# Nanobody swaps against a transcriptional regulator from Evansella

The most distinctive residue at this site is an aspartate, the only acidic side chain in a patch made mostly of leucine, valine, methionine and other nonpolar residues. The patch belongs to a transcriptional regulator from Evansella; the sequence shown may be one domain of it. The binder is a nanobody, a single antibody domain that meets its target mainly through three loops, CDR1, CDR2 and CDR3. Every structure and every binding result described here was computed; none was measured in a laboratory.

Target sequence: MEKFFQKAQFSGQPIMIMYLSQKGMVTKRLVSVEHINGDSILGFCHLRKAKRRFLLDNILAALPPTSIEIKEYMNVVTKSI

Starting nanobody: QVQLQESGGGLVQPGGSLRLSCAASGSIISNNVVGWYRQAPGKQREPVAISLRSGGLQYAEPVKGRFTISRDNAQNKVYLQMNSLKPEDTAVYYCWLFDRARALESWGQGTQVTVSS

Predicted complex (target, then binder):
Amino acid sequence: MEKFFQKAQFSGQPIMIMYLSQKGMVTKRLVSVEHINGDSILGFCHLRKAKRRFLLDNILAALPPTSIEIKEYMNVVTKSI
Amino acid sequence: QVQLQESGGGLVQPGGSLRLSCAASGSIISNNVVGWYRQAPGKQREPVAISLRSGGLQYAEPVKGRFTISRDNAQNKVYLQMNSLKPEDTAVYYCWLFDRARALESWGQGTQVTVSS
Repeated sequence: MEKFFQKAQFSGQPIMIMYLSQKGMVTKRLVSVEHINGDSILGFCHLRKAKRRFLLDNILAALPPTSIEIKEYMNVVTKSI
Repeated sequence: QVQLQESGGGLVQPGGSLRLSCAASGSIISNNVVGWYRQAPGKQREPVAISLRSGGLQYAEPVKGRFTISRDNAQNKVYLQMNSLKPEDTAVYYCWLFDRARALESWGQGTQVTVSS
């Protein structure tokens, strides 16, 4: 998993993560990885338009996003409705 | 398809113990994230205990030191040992599995735990 995040950081390509929130909910987030340490990643969350720290233990899955997912999450118009 | 079946719920007095069991089929628990959630009447479902991929364990603050999650990988089962039960622990308890290969979560139907004198 760390190599996958390192590749995403280097390439600038966003990744889709499924993240276990503090409330125990599984959430799907498109993230541009900025920094990686031993227990977390710092990334720009395209859904929230903000930098967020994601605990590695709480990242349930990490996948390449589809072209449709990139458009949906990076397109502000679809989020505003 | 993933199926989760809970057992071991029931009525117990305050201070008592119960062991919940969850049998999984259609997914191998050793490859995945598993846990227990609960829902009391009129409340949202909340996490109780989660066994992470790393081997890390997460417990809700009210159950720390009283509840223990464990796995039996050979039988593909997940357990929740509940000790020192309190009336506040009364809820329907749900087994939960996140299948990492499919990126999908699955839920059991739930088992009732009632702590009452």

The aspartate is Asp57 of the target. In the starting model, CDR2 of the binder covers it: Ser54 hydrogen-bonds to Asp57, Leu52 packs against it, Gln58 hydrogen-bonds to the target's Asn58, and Ile50 rests on Leu20. Val33 in CDR1 and Trp96 in CDR3 both sit on the target's Leu60. Phe98, also in CDR3, touches Met18, Leu60 and Ala61, while Glu105 lies on Val26. From the framework, Tyr37 and Pro47 meet the target around Gly24. Binder positions are counted straight along the chain, not by an antibody numbering scheme. Each trial changes two binder residues in the best design so far.

Trial 1. The swaps are Val33 to Trp in CDR1 and Trp96 to Ile in CDR3. Together they are predicted to bind far more weakly, so the starting design stays the best. Both original residues pack on the target's Leu60; with the replacements, the model finds no placement it trusts. A likely reason is size, since a small side chain becomes very large while its large neighbor on Leu60 shrinks.

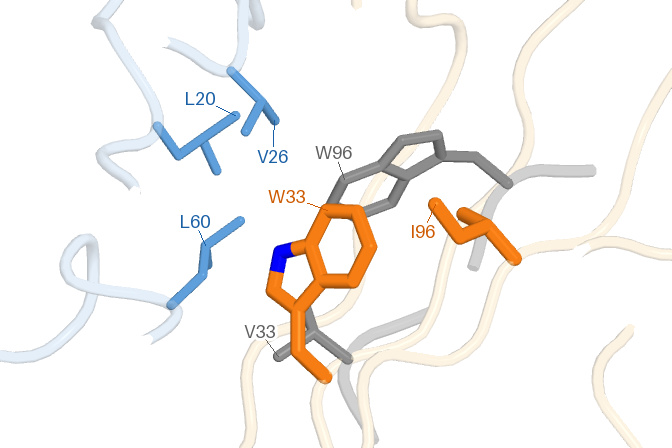
Val33 to Trp and Trp96 to Ile in close-up, with the old side chains gray, the new ones orange and the target's Leu20, Val26 and Leu60 blue. Only one of the repeated predictions is pictured each time, with dashes for its possible hydrogen bonds; a bond that most other predictions lack is treated as absent in the text.

Trial 2. Two CDR2 residues change, Ile50 to Gln and Leu52 to Arg. The pair is predicted to bind about as well as before, and the best design so far is kept unchanged. Gln50 still rests on the target's Leu20. Arg52 stays against Asp57, a sensible partner for a positive charge, and adds a hydrogen bond to Asn58. Elsewhere, Gln58 trades its bond to Asn58 for bonds to the backbone of Ser21 and Gln22, and Tyr37 no longer packs on Gly24. The gains and losses may simply cancel.

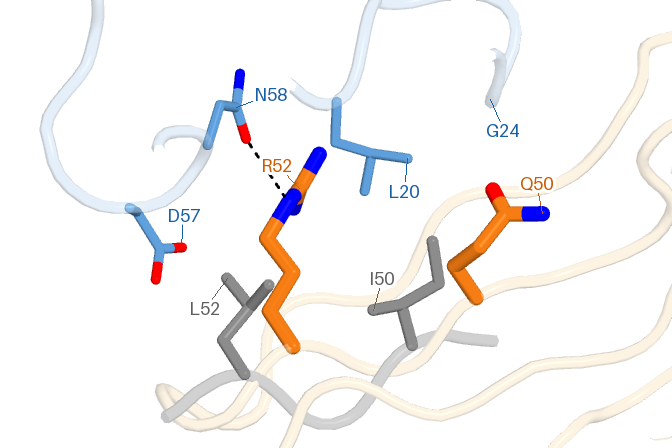
Leu52 to Arg and Ile50 to Gln in close-up, with the target's Leu20, Gly24, Asp57 and Asn58.

Trial 3. Ser54 to Tyr in CDR2 is paired with Glu105 to Lys in CDR3. This combination is predicted to bind worse and is not carried forward. Tyr54 packs on the target's Asp57 and hydrogen-bonds to it through its own backbone, while Lys105 remains on Val26. Trp96 shifts from Leu60 to Val26. Most contacts are kept in some form, so they do not clearly explain the loss.

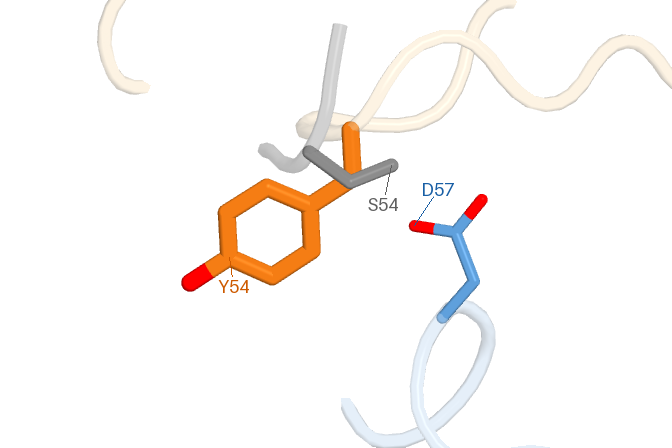
Ser54 to Tyr in close-up beside the target's Asp57.

Trial 4. Ser54 to Asp and Gln58 to Tyr, both in CDR2, are computed to be strongly unfavorable. The best design so far keeps its Ser54, bonded to the target's Asp57, and its Gln58, bonded to Asn58. No reliable pose emerges for the variant. Asp54 would put a second negative charge near Asp57, and repulsion between the two probably contributes.

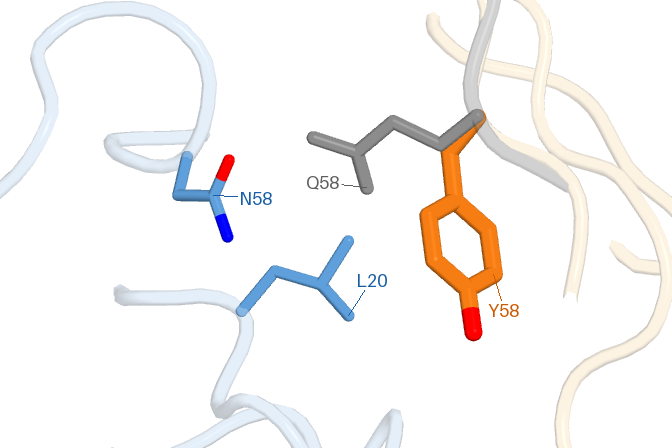
Gln58 to Tyr, laid onto the earlier design's pose, with the target's Leu20 and Asn58.

Trial 5. Val33 to Trp returns, this time with Arg100 to Ile in CDR3. Again binding is predicted to be far weaker, and neither swap is kept. Val33 packs on the target's Leu60, whereas Arg100 only grazes Met1 and Leu60. Because Arg100 had so little contact to give up, the bulk of Trp33 is the likelier problem, though this pairing cannot prove it.

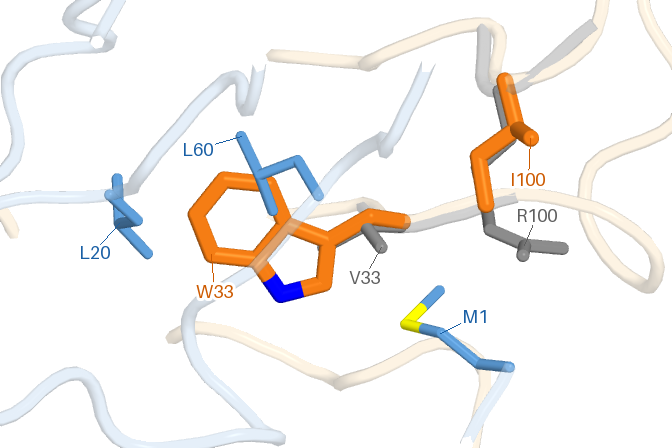
Val33 to Trp and Arg100 to Ile, laid onto the earlier design's pose, with the target's Met1, Leu20 and Leu60.

Trial 6. In CDR3, Trp96 becomes Asp and Phe98 becomes Trp. The change is predicted to impair binding severely, leaving the best design so far in place. Trp96 had covered the target's Leu60, and Phe98 had covered Met18, Leu60 and Ala61; the model cannot place the new version dependably. A small, charged Asp is a poor match for nonpolar Leu60, which may account for much of the loss.

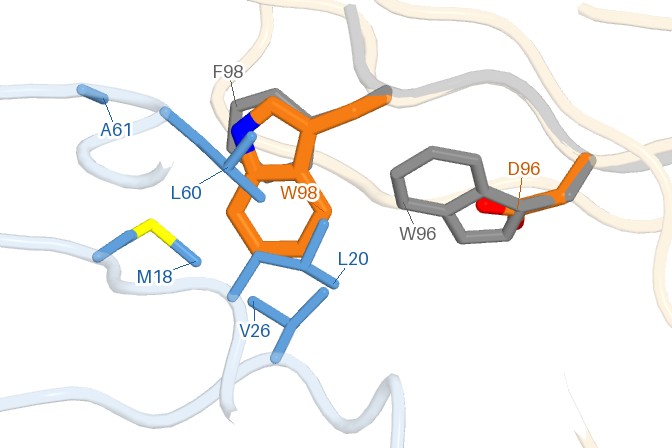
Phe98 to Trp and Trp96 to Asp, laid onto the earlier design's pose, with the target's Met18, Leu20, Val26, Leu60 and Ala61.

Trial 7. Leu52 to Gly in CDR2 joins Trp96 to Lys in CDR3. The double swap is predicted to bind much worse and is dropped. Leu52 packs on the target's Asp57 and Trp96 on Leu60, and no settled pose replaces those contacts. Glycine has no side chain to pack with and lysine brings a charge to a nonpolar surface, so either swap could be responsible.

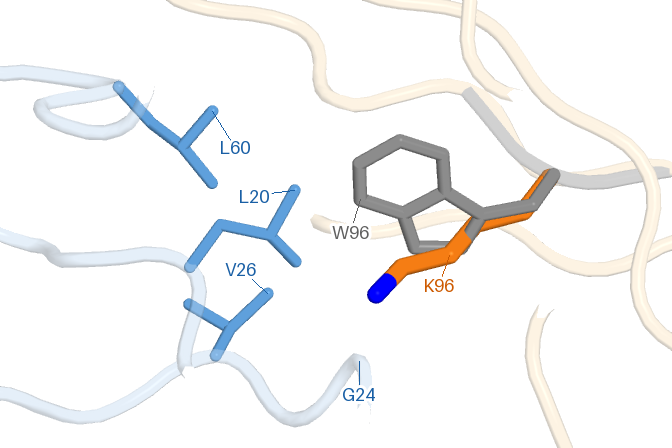
Trp96 to Lys, laid onto the earlier design's pose, with the target's Leu20, Gly24, Val26 and Leu60.

Trial 8. Ser54 to Val and Trp96 to Glu are tried together, and the result is computed to be highly unfavorable. The best design so far stands. Ser54 had bonded to the target's Asp57 and Trp96 had packed on Leu60; the variant has no trustworthy pose to compare. Valine's side chain cannot hydrogen-bond to Asp57, a plausible part of the cost, but the effect of Glu96 is not separated from it.

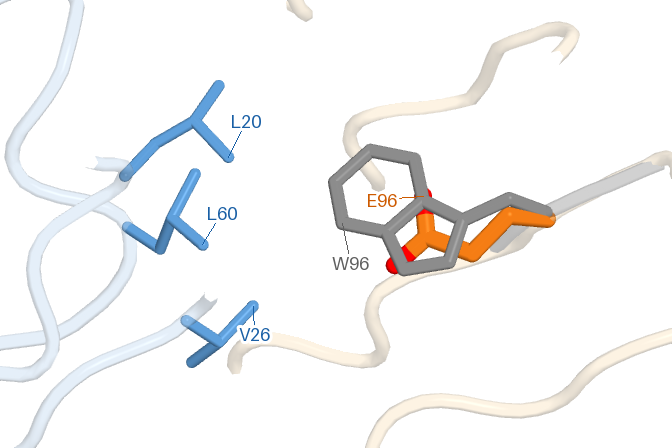
Trp96 to Glu, laid onto the earlier design's pose, with the target's Leu20, Val26 and Leu60.

Trial 9. Here Val33 becomes Leu and Ser54 becomes Asn. Binding is predicted to be far weaker, and both original residues remain. On paper the swaps look mild: leucine is still nonpolar, as suits the target's Leu60, and asparagine can still hydrogen-bond to Asp57. With no dependable pose, the contacts offer no explanation.

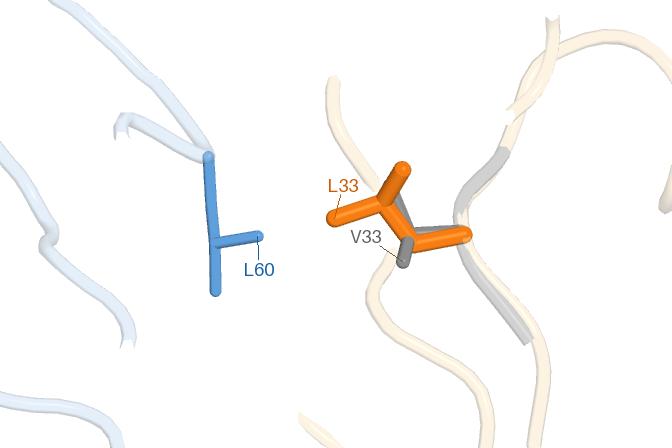
Val33 to Leu, laid onto the earlier design's pose, with the target's Leu60.

Trial 10. Gln58 to Arg in CDR2 comes with Phe98 to Tyr in CDR3. The pair is predicted to bind more weakly, so the best design so far is unchanged. Arg58 gives up the bond to the target's Asn58 and instead bonds to the backbone of Ser21 and Gln22. Tyr98 still touches Met18, Leu60 and Ala61. Tyrosine's added hydroxyl may sit uneasily among those nonpolar residues, but Arg58 could also be at fault.

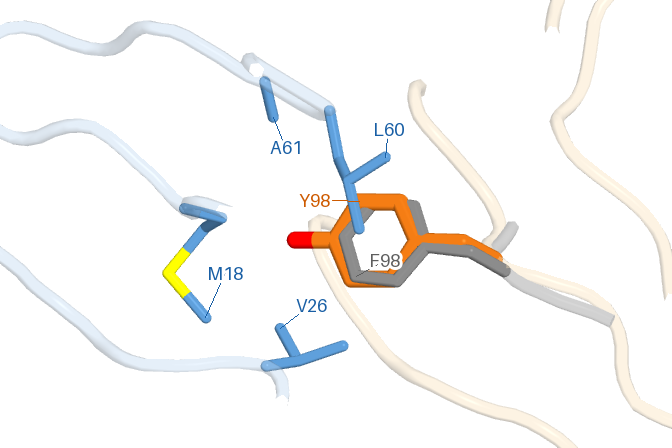
Phe98 to Tyr in close-up, with the target's Met18, Val26, Leu60 and Ala61.

Trial 11. Ser54 to Ile and Glu105 to Arg are predicted to bind far worse as a pair, and neither is carried forward. Ser54 had bonded to the target's Asp57 and Glu105 had rested on Val26. The model no longer commits to a pose. Like valine before it, isoleucine has no side-chain group to hydrogen-bond to Asp57, which may be part of the reason.

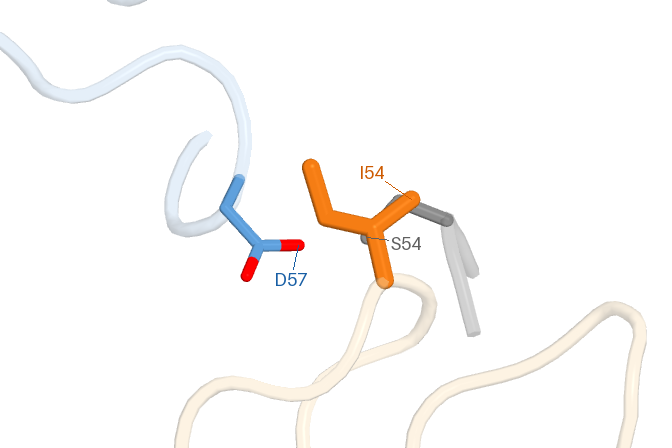
Ser54 to Ile in close-up beside the target's Asp57.

Trial 12. Val33 to His in CDR1 is combined with Glu105 to Gln in CDR3. Predicted binding is essentially level, and the best design so far is retained. His33 still packs on the target's Leu60 and adds a hydrogen bond to its backbone, while Gln105 stays on Val26. Ser54, though unchanged, loses its bond to Asp57. The new bond perhaps makes up for the lost one.

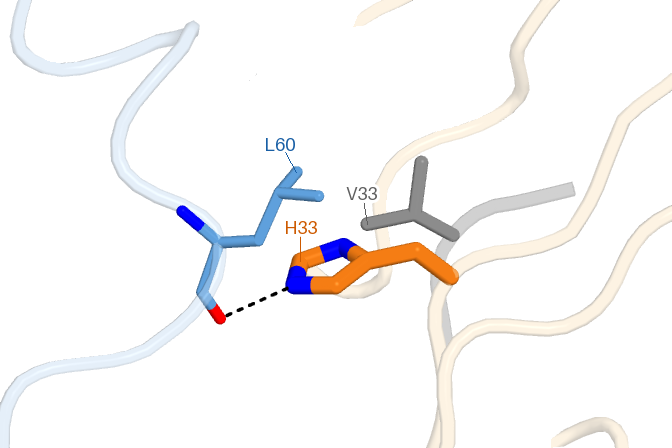
Val33 to His in close-up beside the target's Leu60.

Trial 13. Ser54 to Gly and Phe98 to Trp are computed to be unfavorable together, and the best design so far holds. Gly54 makes no lasting contact with the target. Trp98 keeps Met18 and Leu60 but exchanges Ala61 for Val26, and Trp96 moves from Leu60 to Leu20. With no side chain at position 54 to bond to Asp57, some loss is unsurprising, although the part played by Trp98 is unclear.

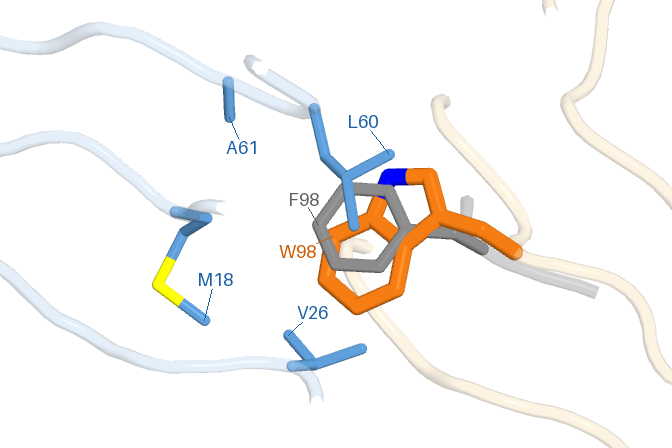
Phe98 to Trp in close-up, with the target's Met18, Val26, Leu60 and Ala61.

Trial 14. Ile50 to Val and Phe98 to Met are predicted to impair binding, and both are left behind. Val50 still rests on the target's Leu20, but Met98 loses Ala61. Trp96 gains Val26 and Ala103 gains Leu63, while Tyr37, Pro47 and Glu105 each give up a packing contact. Methionine lacks phenylalanine's aromatic ring, a possible cause that the shared trial leaves untested.

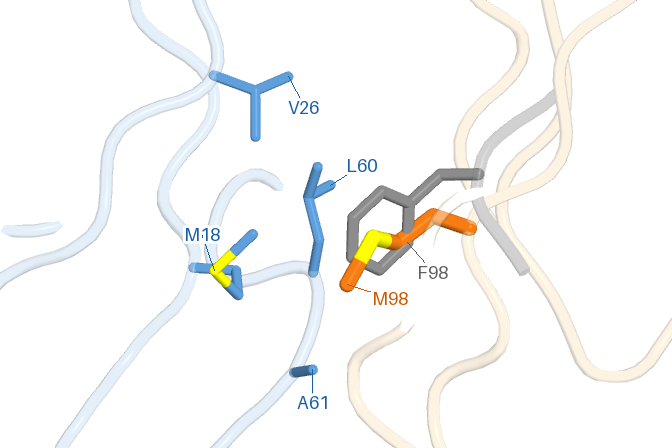
Phe98 to Met in close-up, with the target's Met18, Val26, Leu60 and Ala61.

Trial 15. Gln58 to Arg is tried again, now with Leu104 to Gly in CDR3. This pair is predicted to bind more tightly and becomes the new best, so both swaps are carried forward. Arg58 packs on the target's Leu20 and bonds to the backbone of Ser21 and Gln22, replacing the bond to Asn58. Position 104 has no steady contact before or after, and Trp96 lets go of Leu60. Arginine's longer side chain probably helps, but the share owed to Gly104 is unknown.

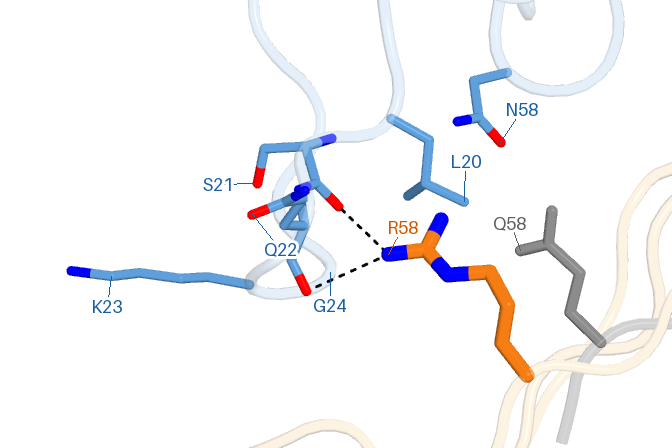
Gln58 to Arg in close-up, with the target's Leu20, Ser21, Gln22, Lys23, Gly24 and Asn58.

Trial 16. Leu52 to Val and Arg100 to Phe are added to that new best. They are predicted to bind far more weakly, so the design from trial 15 remains in front. Leu52 had packed on the target's Asp57, and Arg100 had made only glancing contact with Met1 and Leu60. No firm pose is found. Valine is smaller than leucine and may cover Asp57 less well, but Phe100 is not ruled out.

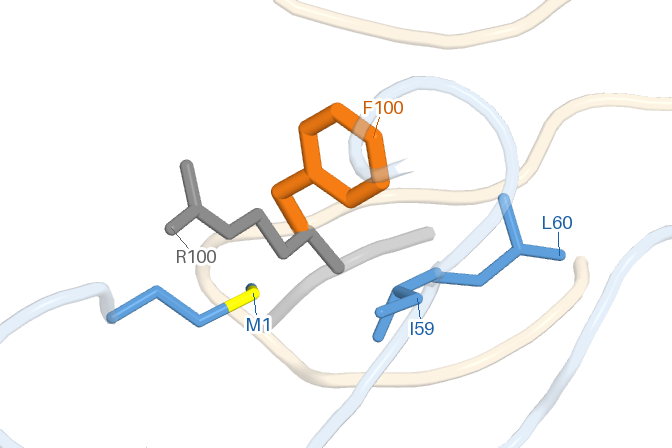
Arg100 to Phe in close-up, with the target's Met1, Ile59 and Leu60.

Trial 17. Leu52 to Phe in CDR2 is paired with Ala103 to Leu in CDR3. The pair is predicted to improve binding, and both swaps join the best design so far. Phe52 packs on the target's Leu20, Asp57 and Asn58, where Leu52 met only Asp57. Leu103 packs on Leu63, whereas Ala103 merely brushed Met18 and Ala61. Arg58 stops packing on Leu20 and Phe98 loses Ala61. Two larger nonpolar side chains likely bury more surface, though their contributions are not separated.

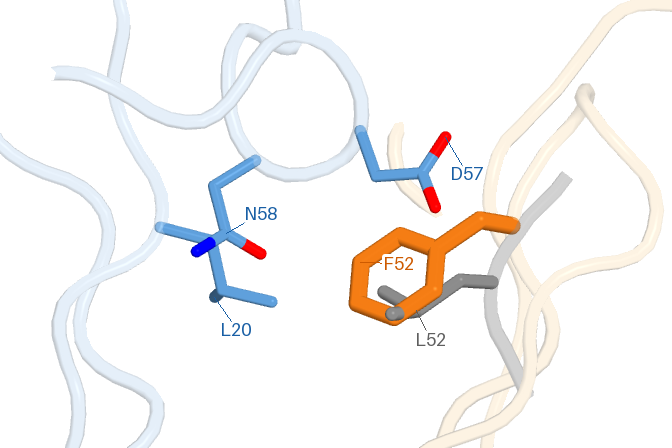
Leu52 to Phe in close-up, with the target's Leu20, Asp57 and Asn58.

Trial 18. Arg53 to Leu in CDR2 and Phe98 to Trp in CDR3 are predicted to leave binding about where it was, so neither is adopted. Arg53 had only skimmed the target's Met1, Ile59 and Leu60, and Leu53 finds nothing steady. Trp98 keeps Met18, Val26 and Leu60 and adds a hydrogen bond to the backbone of Leu60. Leu103, however, loses Leu63, which may offset that gain.

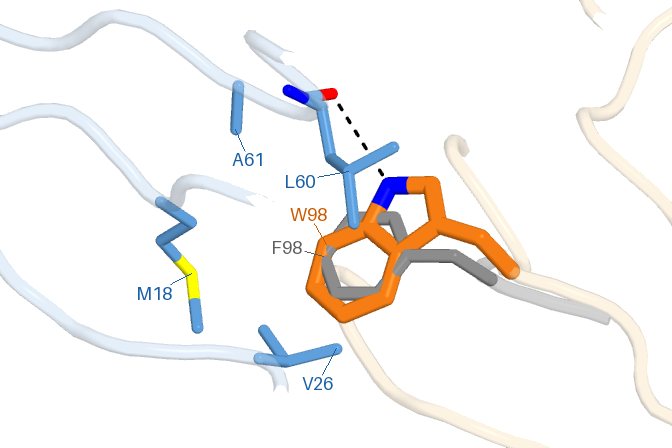
Phe98 to Trp in close-up, with the target's Met18, Val26, Leu60 and Ala61.

The overall best is the design from trial 17, which carries Leu52 to Phe, Gln58 to Arg, Ala103 to Leu and Leu104 to Gly. It is predicted to bind far more tightly than the starting nanobody, in a pose the model holds with confidence.

Final nanobody: QVQLQESGGGLVQPGGSLRLSCAASGSIISNNVVGWYRQAPGKQREPVAISFRSGGLRYAEPVKGRFTISRDNAQNKVYLQMNSLKPEDTAVYYCWLFDRARLGESWGQGTQVTVSS

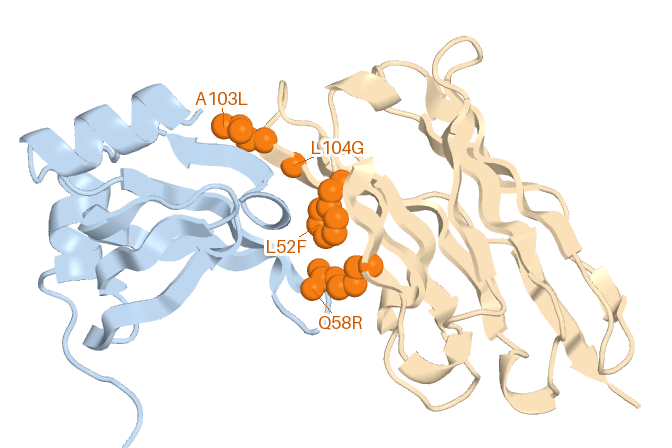
The whole final complex, with the target pale blue, the binder pale orange and the side chains that differ from the start shown as orange spheres.

What does this target want from a binder? The predictions favor broad nonpolar side chains over its leucine-rich surface. Trp96 is the clearest case: Ile, Asp, Lys and Glu all came with large predicted losses, though always beside a second swap. An aromatic residue also suits position 98. Phe serves well there, Trp held level in the last trial, and Tyr and Met appeared only in weaker pairs.

Around Asp57, the predictions favor Phe at position 52, with Arg a workable alternative to the original Leu; Gly and Val came with large losses. Ser is the safest choice at position 54, since all six replacements sat in weaker designs. Its bond to Asp57 is not strictly essential, because trial 12 lost it without a predicted penalty. Arg at position 58 can reach the backbone of the strand beside Asn58, but it did well only in some company.

Position 33 favors Val or His against Leu60, and Trp is best avoided. Position 50 accepts Ile or Gln on Leu20. Leu at position 103 can add contact with Leu63. Glu or Gln fits at position 105, while Lys and Arg appeared only in weaker pairs. Since swaps always came in twos, these preferences are leads to test one at a time.